# Sequence changes in a two-helix minibinder against a fungal NACHT-NTPase N-terminal domain

The target is the N-terminal domain-containing NACHT-NTPase and P-loop NTPases protein from Nectriaceae.

Target sequence: MSVGVGVGDFIKILELVTQARKRFVDAPSQYNGISNDLRNFSNIVQDIDVLLSGCEPGPEQRANLQSIRDDSSSLLSDLLERLDKDREIGVRSTSTTQCVKKAWKRFNWGLDDVQDFRSRISLNLALLNTIEGQLSRY

Starting minibinder sequence: MKKKLRKAERKIREVLRKAREFYRRQLEDADEGYDEEVRRFIDEIYERLLEKAKKMLKKVQEEEKRQ

In silico complex, binder last:
Amino acid sequence: MSVGVGVGDFIKILELVTQARKRFVDAPSQYNGISNDLRNFSNIVQDIDVLLSGCEPGPEQRANLQSIRDDSSSLLSDLLERLDKDREIGVRSTSTTQCVKKAWKRFNWGLDDVQDFRSRISLNLALLNTIEGQLSRY
Amino acid sequence: MKKKLRKAERKIREVLRKAREFYRRQLEDADEGYDEEVRRFIDEIYERLLEKAKKMLKKVQEEEKRQ
Repeated sequence: MSVGVGVGDFIKILELVTQARKRFVDAPSQYNGISNDLRNFSNIVQDIDVLLSGCEPGPEQRANLQSIRDDSSSLLSDLLERLDKDREIGVRSTSTTQCVKKAWKRFNWGLDDVQDFRSRISLNLALLNTIEGQLSRY
Repeated sequence: MKKKLRKAERKIREVLRKAREFYRRQLEDADEGYDEEVRRFIDEIYERLLEKAKKMLKKVQEEEKRQ
């Protein structure tokens, strides 16, 4: 776990988002919300990383950024770990449509699991948007 | 002051360097860009990050000139 938060710390989050997005490329439509959330989250993470180069966040903002980075990393890593239980999910598109469909059936996230992930990522997104607005005002 | 602006310039250049490194790593991991949608997503992240960092760098450099 990194001490402090600074330039480039959110690049690691972009790597996790990208890996997750790769796995959802052929996901059934019930997971489209997650794909959209990952795109939106990547955009705000990029904005924050650039702003941290031009601004010095205050102590409270710094603490919040550290918490968001750690929570986001944990959330995305947990998602990737669940996806890794079945190597055919979204990997290389070398699998047949039936194999991919069966793999997603085994993944078997229900509406509650989807909503839980979306709620957690949306909270981090909202918190980053708030900090982005604060840093942009100086 | 000029010292704060030069420190910001160095930090922005670090973001640009790290963005380029991110892009290179993602393309290596993608194993020759076999999926168009994934490649486009990675390209969009890289281009967006570059655009914002370059815009901020230009602003900082203009402010340094006014000193």

The structures and binding effects reported here are all computed rather than measured, and only experiments could confirm them.

## 1. D29V and A53S

The first parent sequence is the starting design. D29V replaces an acidic residue in the loop between the binder's helices, where D29 forms a salt bridge with target K22. A53S, in helix 2, changes a small residue that only grazes target V50. The pair is predicted to be tolerated, with no clear gain or loss, and the parent sequence stays as it was. V29 gives up the salt bridge and keeps only a marginal contact with K22, while S53 sits much as A53 did. The D29 salt bridge may therefore contribute little to the modelled binding.

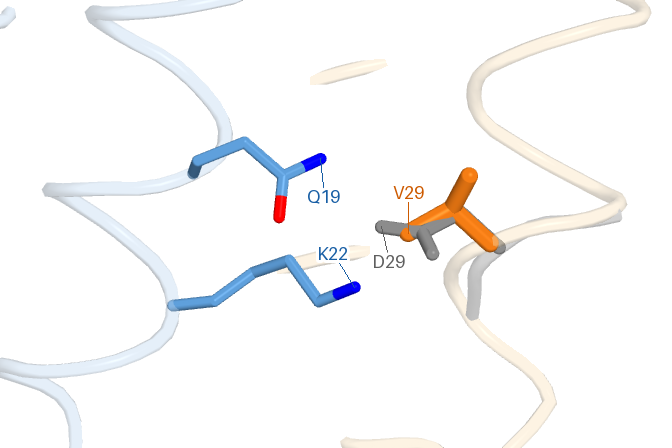
Close-up of D29V, with the old side chain in gray, the new one in orange and target residues Q19 and K22 in blue. Here and below, any dashes link polar atoms that lie close in one sampled model; the text follows the consensus of the predictions, so the two can differ.

## 2. E44A and K52G

Both substitutions fall in helix 2. E44 pairs with target R39, and K52 pairs with target D47 while also resting against V50. Replacing them with alanine and glycine leaves the computed binding about level with the parent sequence, which is kept. Both salt bridges disappear, and binder residues R48 and M56 also lose contacts, with target Q46 and V50 respectively. The contacts alone do not explain why so much can go at so little predicted cost.

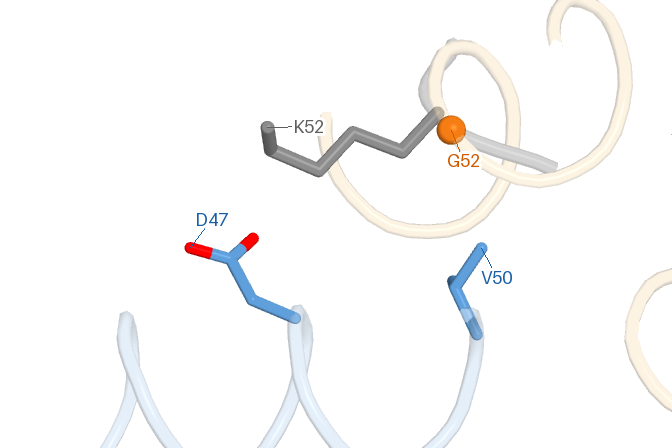
K52G in close-up, with target residues D47 and V50.

## 3. V15L and R48N

V15 lies in helix 1 and touches target V7. R48, in helix 2, has a broader set of contacts: a salt bridge with target D47, hydrogen bonds to Q46 and to the backbone of N43, and packing against N43 and Q46. With V15L and R48N together, the design outperforms its parent in silico, so both substitutions are carried forward. L15 now reaches target D49, V50 and S53, while N48 keeps only the hydrogen bond to Q46. The larger aliphatic side chain at position 15 probably helps by covering more of the target, although the two effects are not separated.

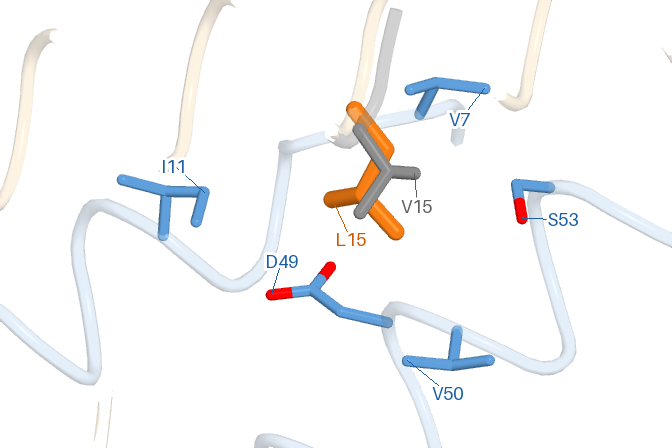
Close-up of V15L, with target residues V7, I11, D49, V50 and S53.

## 4. Q26L and F41W

Q26, near the end of helix 1, contacts target T18 and hydrogen-bonds to Q19 and K22. F41, in helix 2, lies against target V17, T18, R21, R39 and S42. Q26L and F41W together are expected to hurt, and the parent sequence from step 3 remains in place. L26 still meets T18 but has no hydrogen bonds, as expected of a side chain without polar groups. W41 touches only R21 and V25, so the bulkier ring seems to fit this patch less well than phenylalanine. Either change could account for the loss.

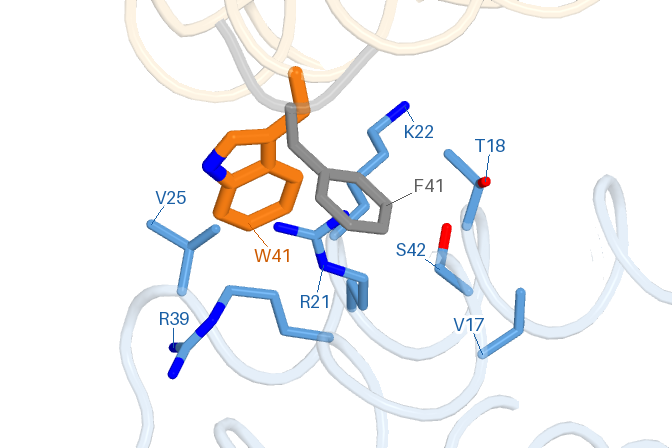
Close-up of F41W, with target residues V17, T18, R21, K22, V25, R39 and S42.

## 5. E37L and V38P

These neighbours lie near the start of helix 2. E37 forms a salt bridge with target R21, and V38 rests on target K22. Once they become leucine and proline, the modelled interaction gets weaker, and neither is carried forward. L37 turns to target V25, P38 stays on K22, and binder D35 gains a salt bridge with target R92. Contacts from binder Q26 and D29 are lost, however. A likely contributor is proline, which fits poorly within a helix, but the loss of the acidic group at position 37 may matter as well.

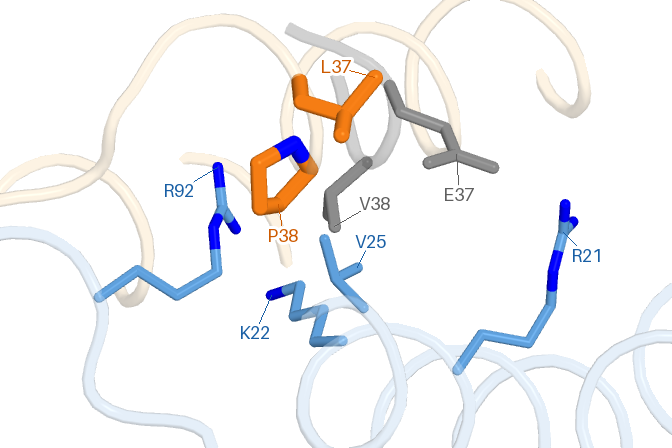
Close-up of E37L and V38P, with target residues R21, K22, V25 and R92.

## 6. V38I and L49I

Position 38 is changed again, this time alongside L49, which sits further along helix 2 against target Q46. V38 still touches target K22 in the parent sequence. V38I with L49I is expected to be a stronger binder, and both substitutions join the parent sequence. I38 now contacts target R21, K22 and V25, whereas I49 keeps the same partner as L49. The extra reach of isoleucine at position 38 is the more visible change and may underlie the gain, though the pair was not split.

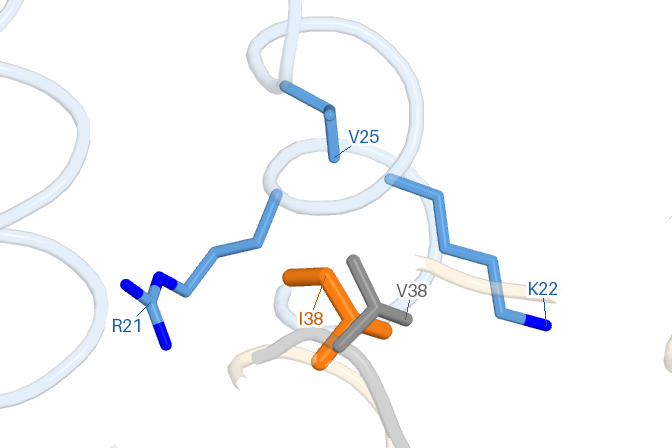
Close-up of V38I, with target residues R21, K22 and V25.

## 7. F22T and F41Y

F22, in helix 1, packs against target I11, L14 and E15. F41 holds its place against V17, T18, R21, R39 and S42. Changing them to threonine and tyrosine is predicted to be strongly damaging, and the parent sequence from step 6 is kept. T22 retains I11 and E15 but loses L14, and Y41 is left with R21 alone. Threonine is smaller than phenylalanine and has no aromatic ring, which probably costs contact on helix 1. How much of the drop belongs to each position cannot be told.

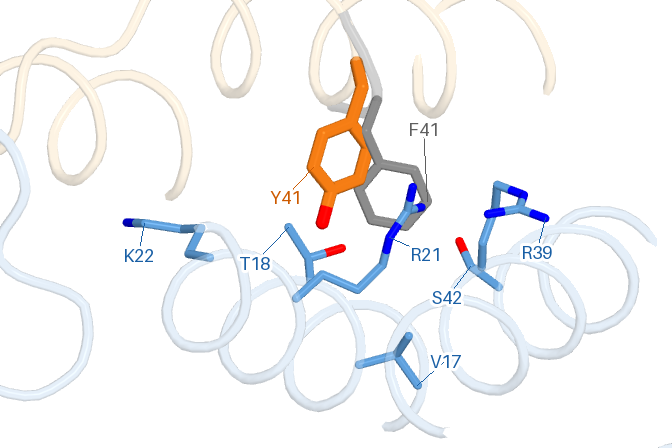
Close-up of F41Y, with target residues V17, T18, R21, K22, R39 and S42.

## 8. F41Y and I42Y

Tyrosine is placed at position 41 again, now beside a second tyrosine at position 42. In the parent sequence, F41 has its wide set of target contacts and I42 touches target T18. This double substitution badly underperforms its parent in silico and is dropped. The model no longer settles on a reliable placement of the binder, so there are no new contacts to interpret. Two added polar hydroxyls, one of them on a much larger side chain than isoleucine, may be hard to accommodate here.

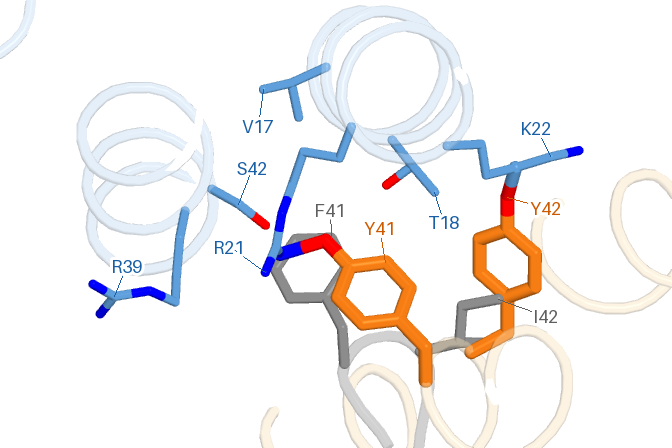
F41Y and I42Y in close-up, with target residues V17, T18, R21, K22, R39 and S42.

## 9. A8M and I45M

A8, early in helix 1, just reaches target S53. I45, in helix 2, packs against target Q46. Methionine at both positions is predicted to be neutral overall, and the parent sequence is unchanged. M8 extends to target G54, M45 stays on Q46, and the backbone of binder Q26 gains a hydrogen bond to target K22. These additions bring no predicted benefit, and the contacts do not show why.

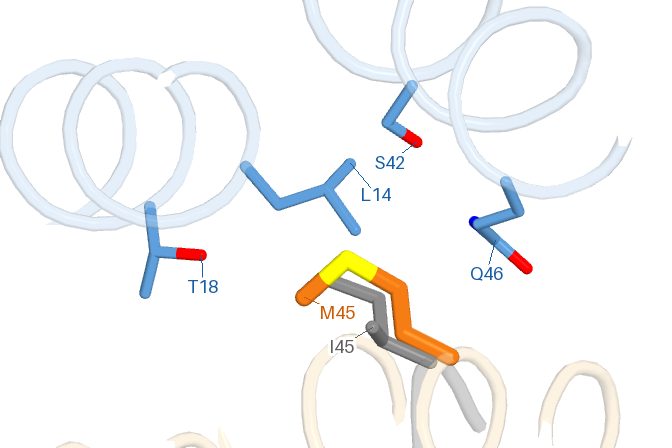
Close-up of I45M, with target residues L14, T18, S42 and Q46.

## 10. K3E and K11R

K3, near the binder's N-terminus, has no lasting contact with the target. K11, also in helix 1, touches target V7 and S53, forms a salt bridge with E56 and hydrogen-bonds to the backbone of L52. K3E with K11R makes no clear difference to the computed binding, and neither is carried forward. E3 remains away from the target. R11 keeps the salt bridge and both packing contacts, and its backbone hydrogen bond shifts to S53. Because arginine preserves the positive charge facing E56, a neutral result is plausible.

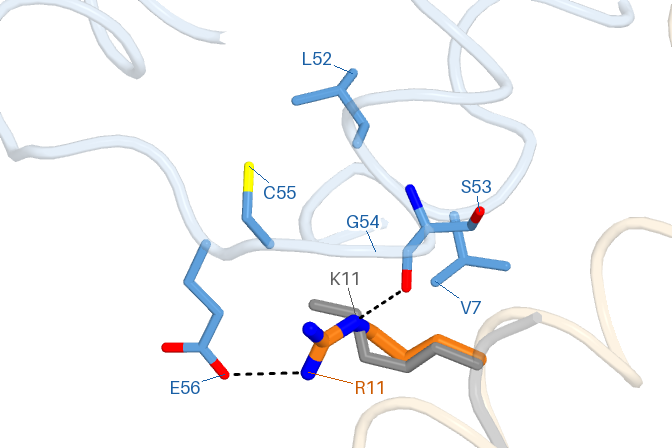
Close-up of K11R, with target residues V7, L52, S53, G54, C55 and E56.

## 11. E37T and E44P

In the parent sequence, E37 holds its salt bridge with target R21, while E44 has only a slight contact with target Q46. Threonine at 37 and proline at 44 are together expected to give a weaker binder, so the parent sequence stands. Neither new residue keeps a steady contact with the target. Binder L15 and I45 pick up target I11 and L14, but contacts from Q26, D35 and I38 are lost. Threonine cannot replace the charge that pairs with R21, and proline may disturb helix 2; either could explain the decline.

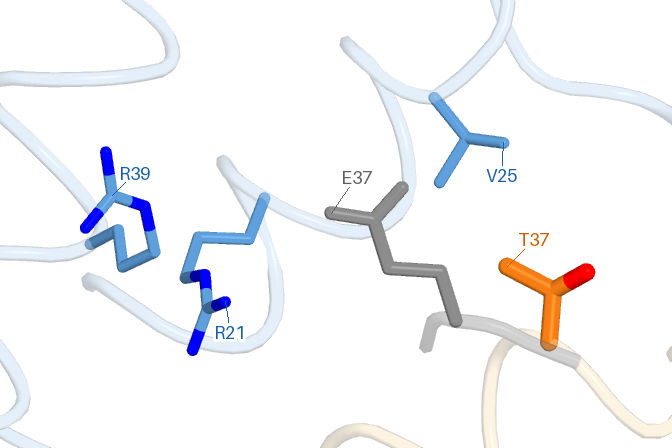
Close-up of E37T, with target residues R21, V25 and R39.

## 12. I12V, I38T and F41Y

I12, in helix 1, rests on target S53. I38 contacts R21, K22 and V25, and F41 keeps its broad patch. The triple substitution is predicted to be severely damaging and is set aside. V12 still meets S53, but T38 retains only K22. Y41 packs on R21 and hydrogen-bonds to the backbone of T18, and the salt bridge between binder E37 and target R21 is gone. The new hydrogen bond evidently does not offset the other losses. Threonine's smaller, more polar side chain probably suits position 38 less well than isoleucine.

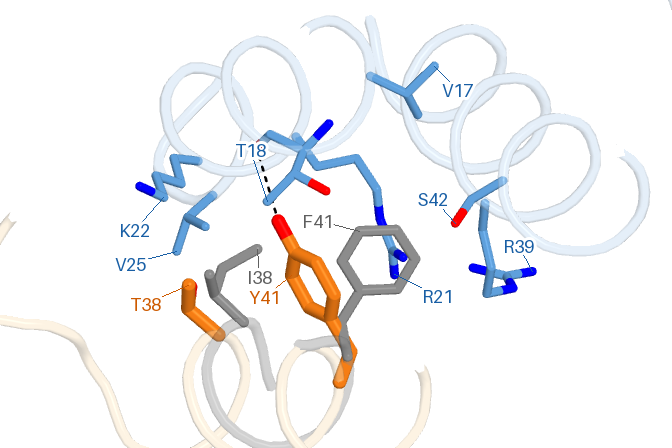
Close-up of I38T and F41Y, with target residues V17, T18, R21, K22, V25, R39 and S42.

## 13. K7V, Q26T and N48D

K7, in helix 1, forms a salt bridge with target E56. Q26 packs on target T18, and N48, in helix 2, hydrogen-bonds to target Q46. With all three replaced, the modelled interaction weakens, and the parent sequence is retained. V7 on the binder has no steady target contact. T26 still reaches T18, and its backbone hydrogen-bonds to K22. D48 lies close to target D47, where two negative charges should repel. That repulsion and the lost K7 salt bridge are both plausible causes.

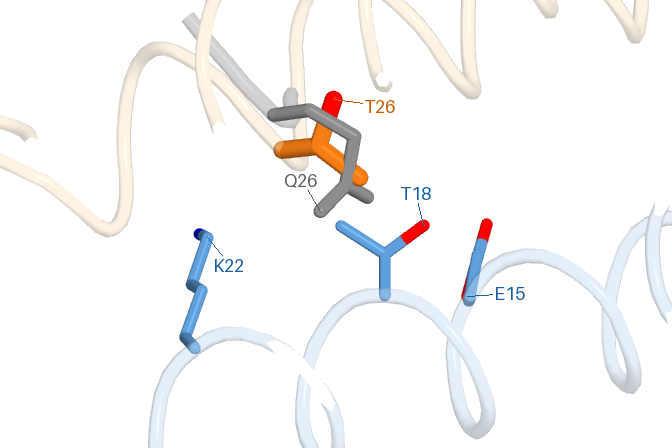
Close-up of Q26T, with target residues E15, T18 and K22.

## 14. I12S, E37I and N48T

The same three regions of contact are in play here: I12 on target S53, E37 paired with R21, and N48 hydrogen-bonded to Q46. Serine, isoleucine and threonine at these positions give a much weaker predicted binder, and none is carried forward. S12 and T48 have only faint contacts, and I37 moves to target V25 without replacing the salt bridge. Binder D29, D35 and I38 also lose contacts. The lost charge at position 37 is one likely factor among several.

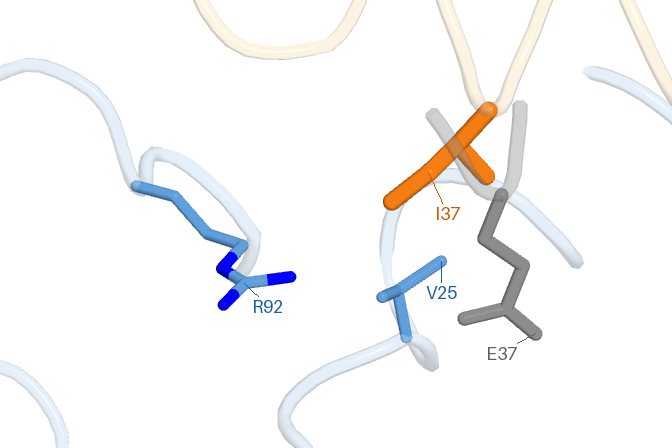
Close-up of E37I, with the old binder laid onto the new pose and target residues V25 and R92.

## 15. K11R, L15I and F22Y

All three substitutions are in helix 1. K11 has the contacts described in step 10, L15 touches target D49, V50 and S53, and F22 packs on I11, L14 and E15. Together, K11R, L15I and F22Y are predicted to be advantageous, and all three enter the parent sequence. R11 keeps its salt bridge with E56 but not its backbone hydrogen bond. I15 contacts V7, D49 and V50. Y22 covers L14, E15 and T18 and hydrogen-bonds to T18. Tyrosine retains the aromatic ring and adds a polar hydroxyl, which may help, although the three effects remain combined.

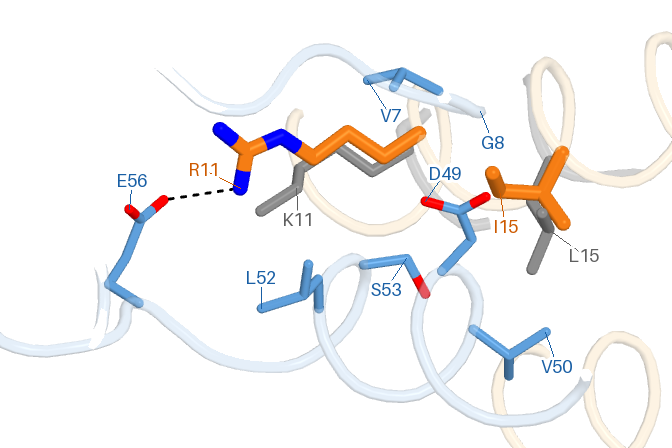
Close-up of K11R and L15I, with target residues V7, G8, D49, V50, L52, S53 and E56.

## 16. I12G and E14Q

In the updated parent sequence, I12 only brushes target S53, while E14, also in helix 1, packs on target V7. Glycine and glutamine here are predicted to be tolerated, with no clear change, and the parent sequence stays the same. G12 keeps the faint S53 contact and Q14 stays on V7. Binder K18 exchanges its hydrogen bond to the V7 backbone for packing on V7 and G8. Since I12 contributes little contact to begin with, its removal may cost little.

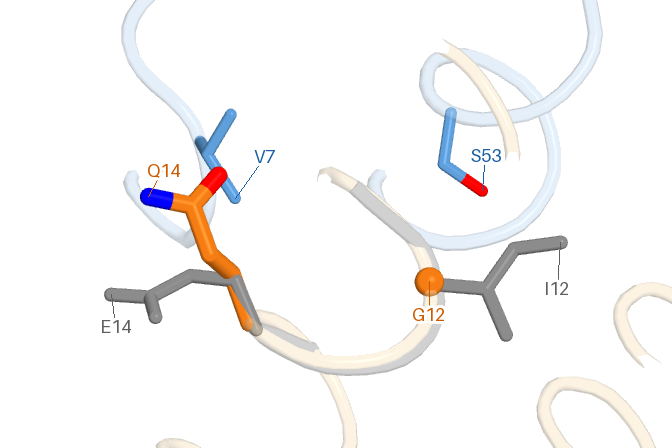
Close-up of I12G and E14Q, with target residues V7 and S53.

## 17. K18E and D29L

K18, in helix 1, hydrogen-bonds to the backbone of target V7. D29, in the loop, now has only a weak contact with target K22. Exchanging them for glutamate and leucine is expected to hurt binding severely, and neither is kept. The model finds no dependable placement for this binder, so its contacts cannot be read. The reversal of charge at position 18 is a possible cause, but D29L was not tested apart from it.

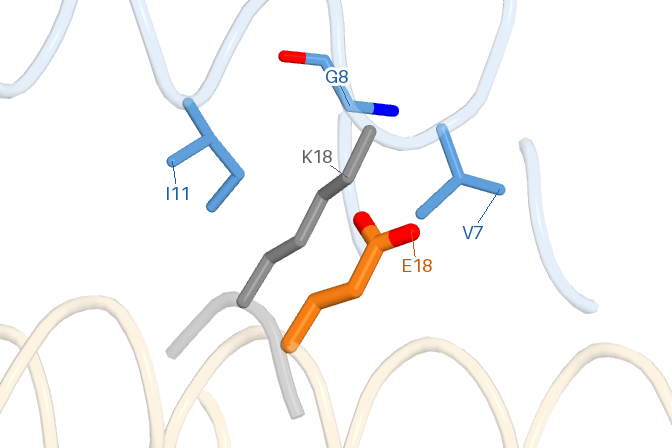
Close-up of K18E, with target residues V7, G8 and I11.

## The best design

The best design is the parent sequence from step 15. It differs from the starting design by K11R, V15I, F22Y, V38I, R48N and L49I, and is predicted to be a far stronger binder.

Final minibinder sequence: MKKKLRKAERRIREILRKAREYYRRQLEDADEGYDEEIRRFIDEIYENILEKAKKMLKKVQEEEKRQ

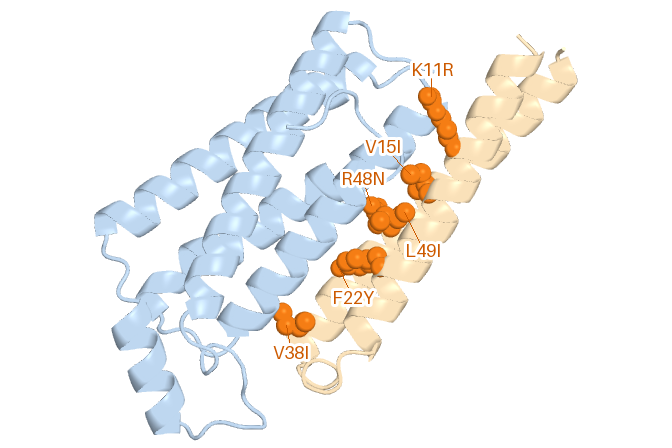
The whole final complex, with the target in pale blue, the binder in pale orange and the side chains that differ from the start as orange spheres.

## What this target wants from a binder

The predictions favor an aliphatic side chain at position 15, where leucine and then isoleucine appear in improved designs, reaching target V50 and D49. Position 38 favors isoleucine against target R21, K22 and V25; proline and threonine there occur only in weaker combinations. Position 22 favors an aromatic residue, with tyrosine in the best design and threonine in a much weaker one.

F41 is best left as phenylalanine. Tryptophan and tyrosine both accompany losses, although never as lone substitutions. E37 is also worth keeping, since an acidic group can pair with target R21, and leucine, threonine and isoleucine all appear in weaker designs. Position 11 wants a positive charge facing target E56, from either lysine or arginine. Position 48 favors asparagine near target Q46 and D47, while aspartate risks repulsion from D47.

Other positions are more forgiving. E44A and K52G are tolerated together, as are I12G and E14Q, and I45 can become methionine. The predictions advise against proline within helix 2, loss of the polar Q26 side chain and a negative charge at position 18, but each of these warnings comes from combined substitutions and remains provisional.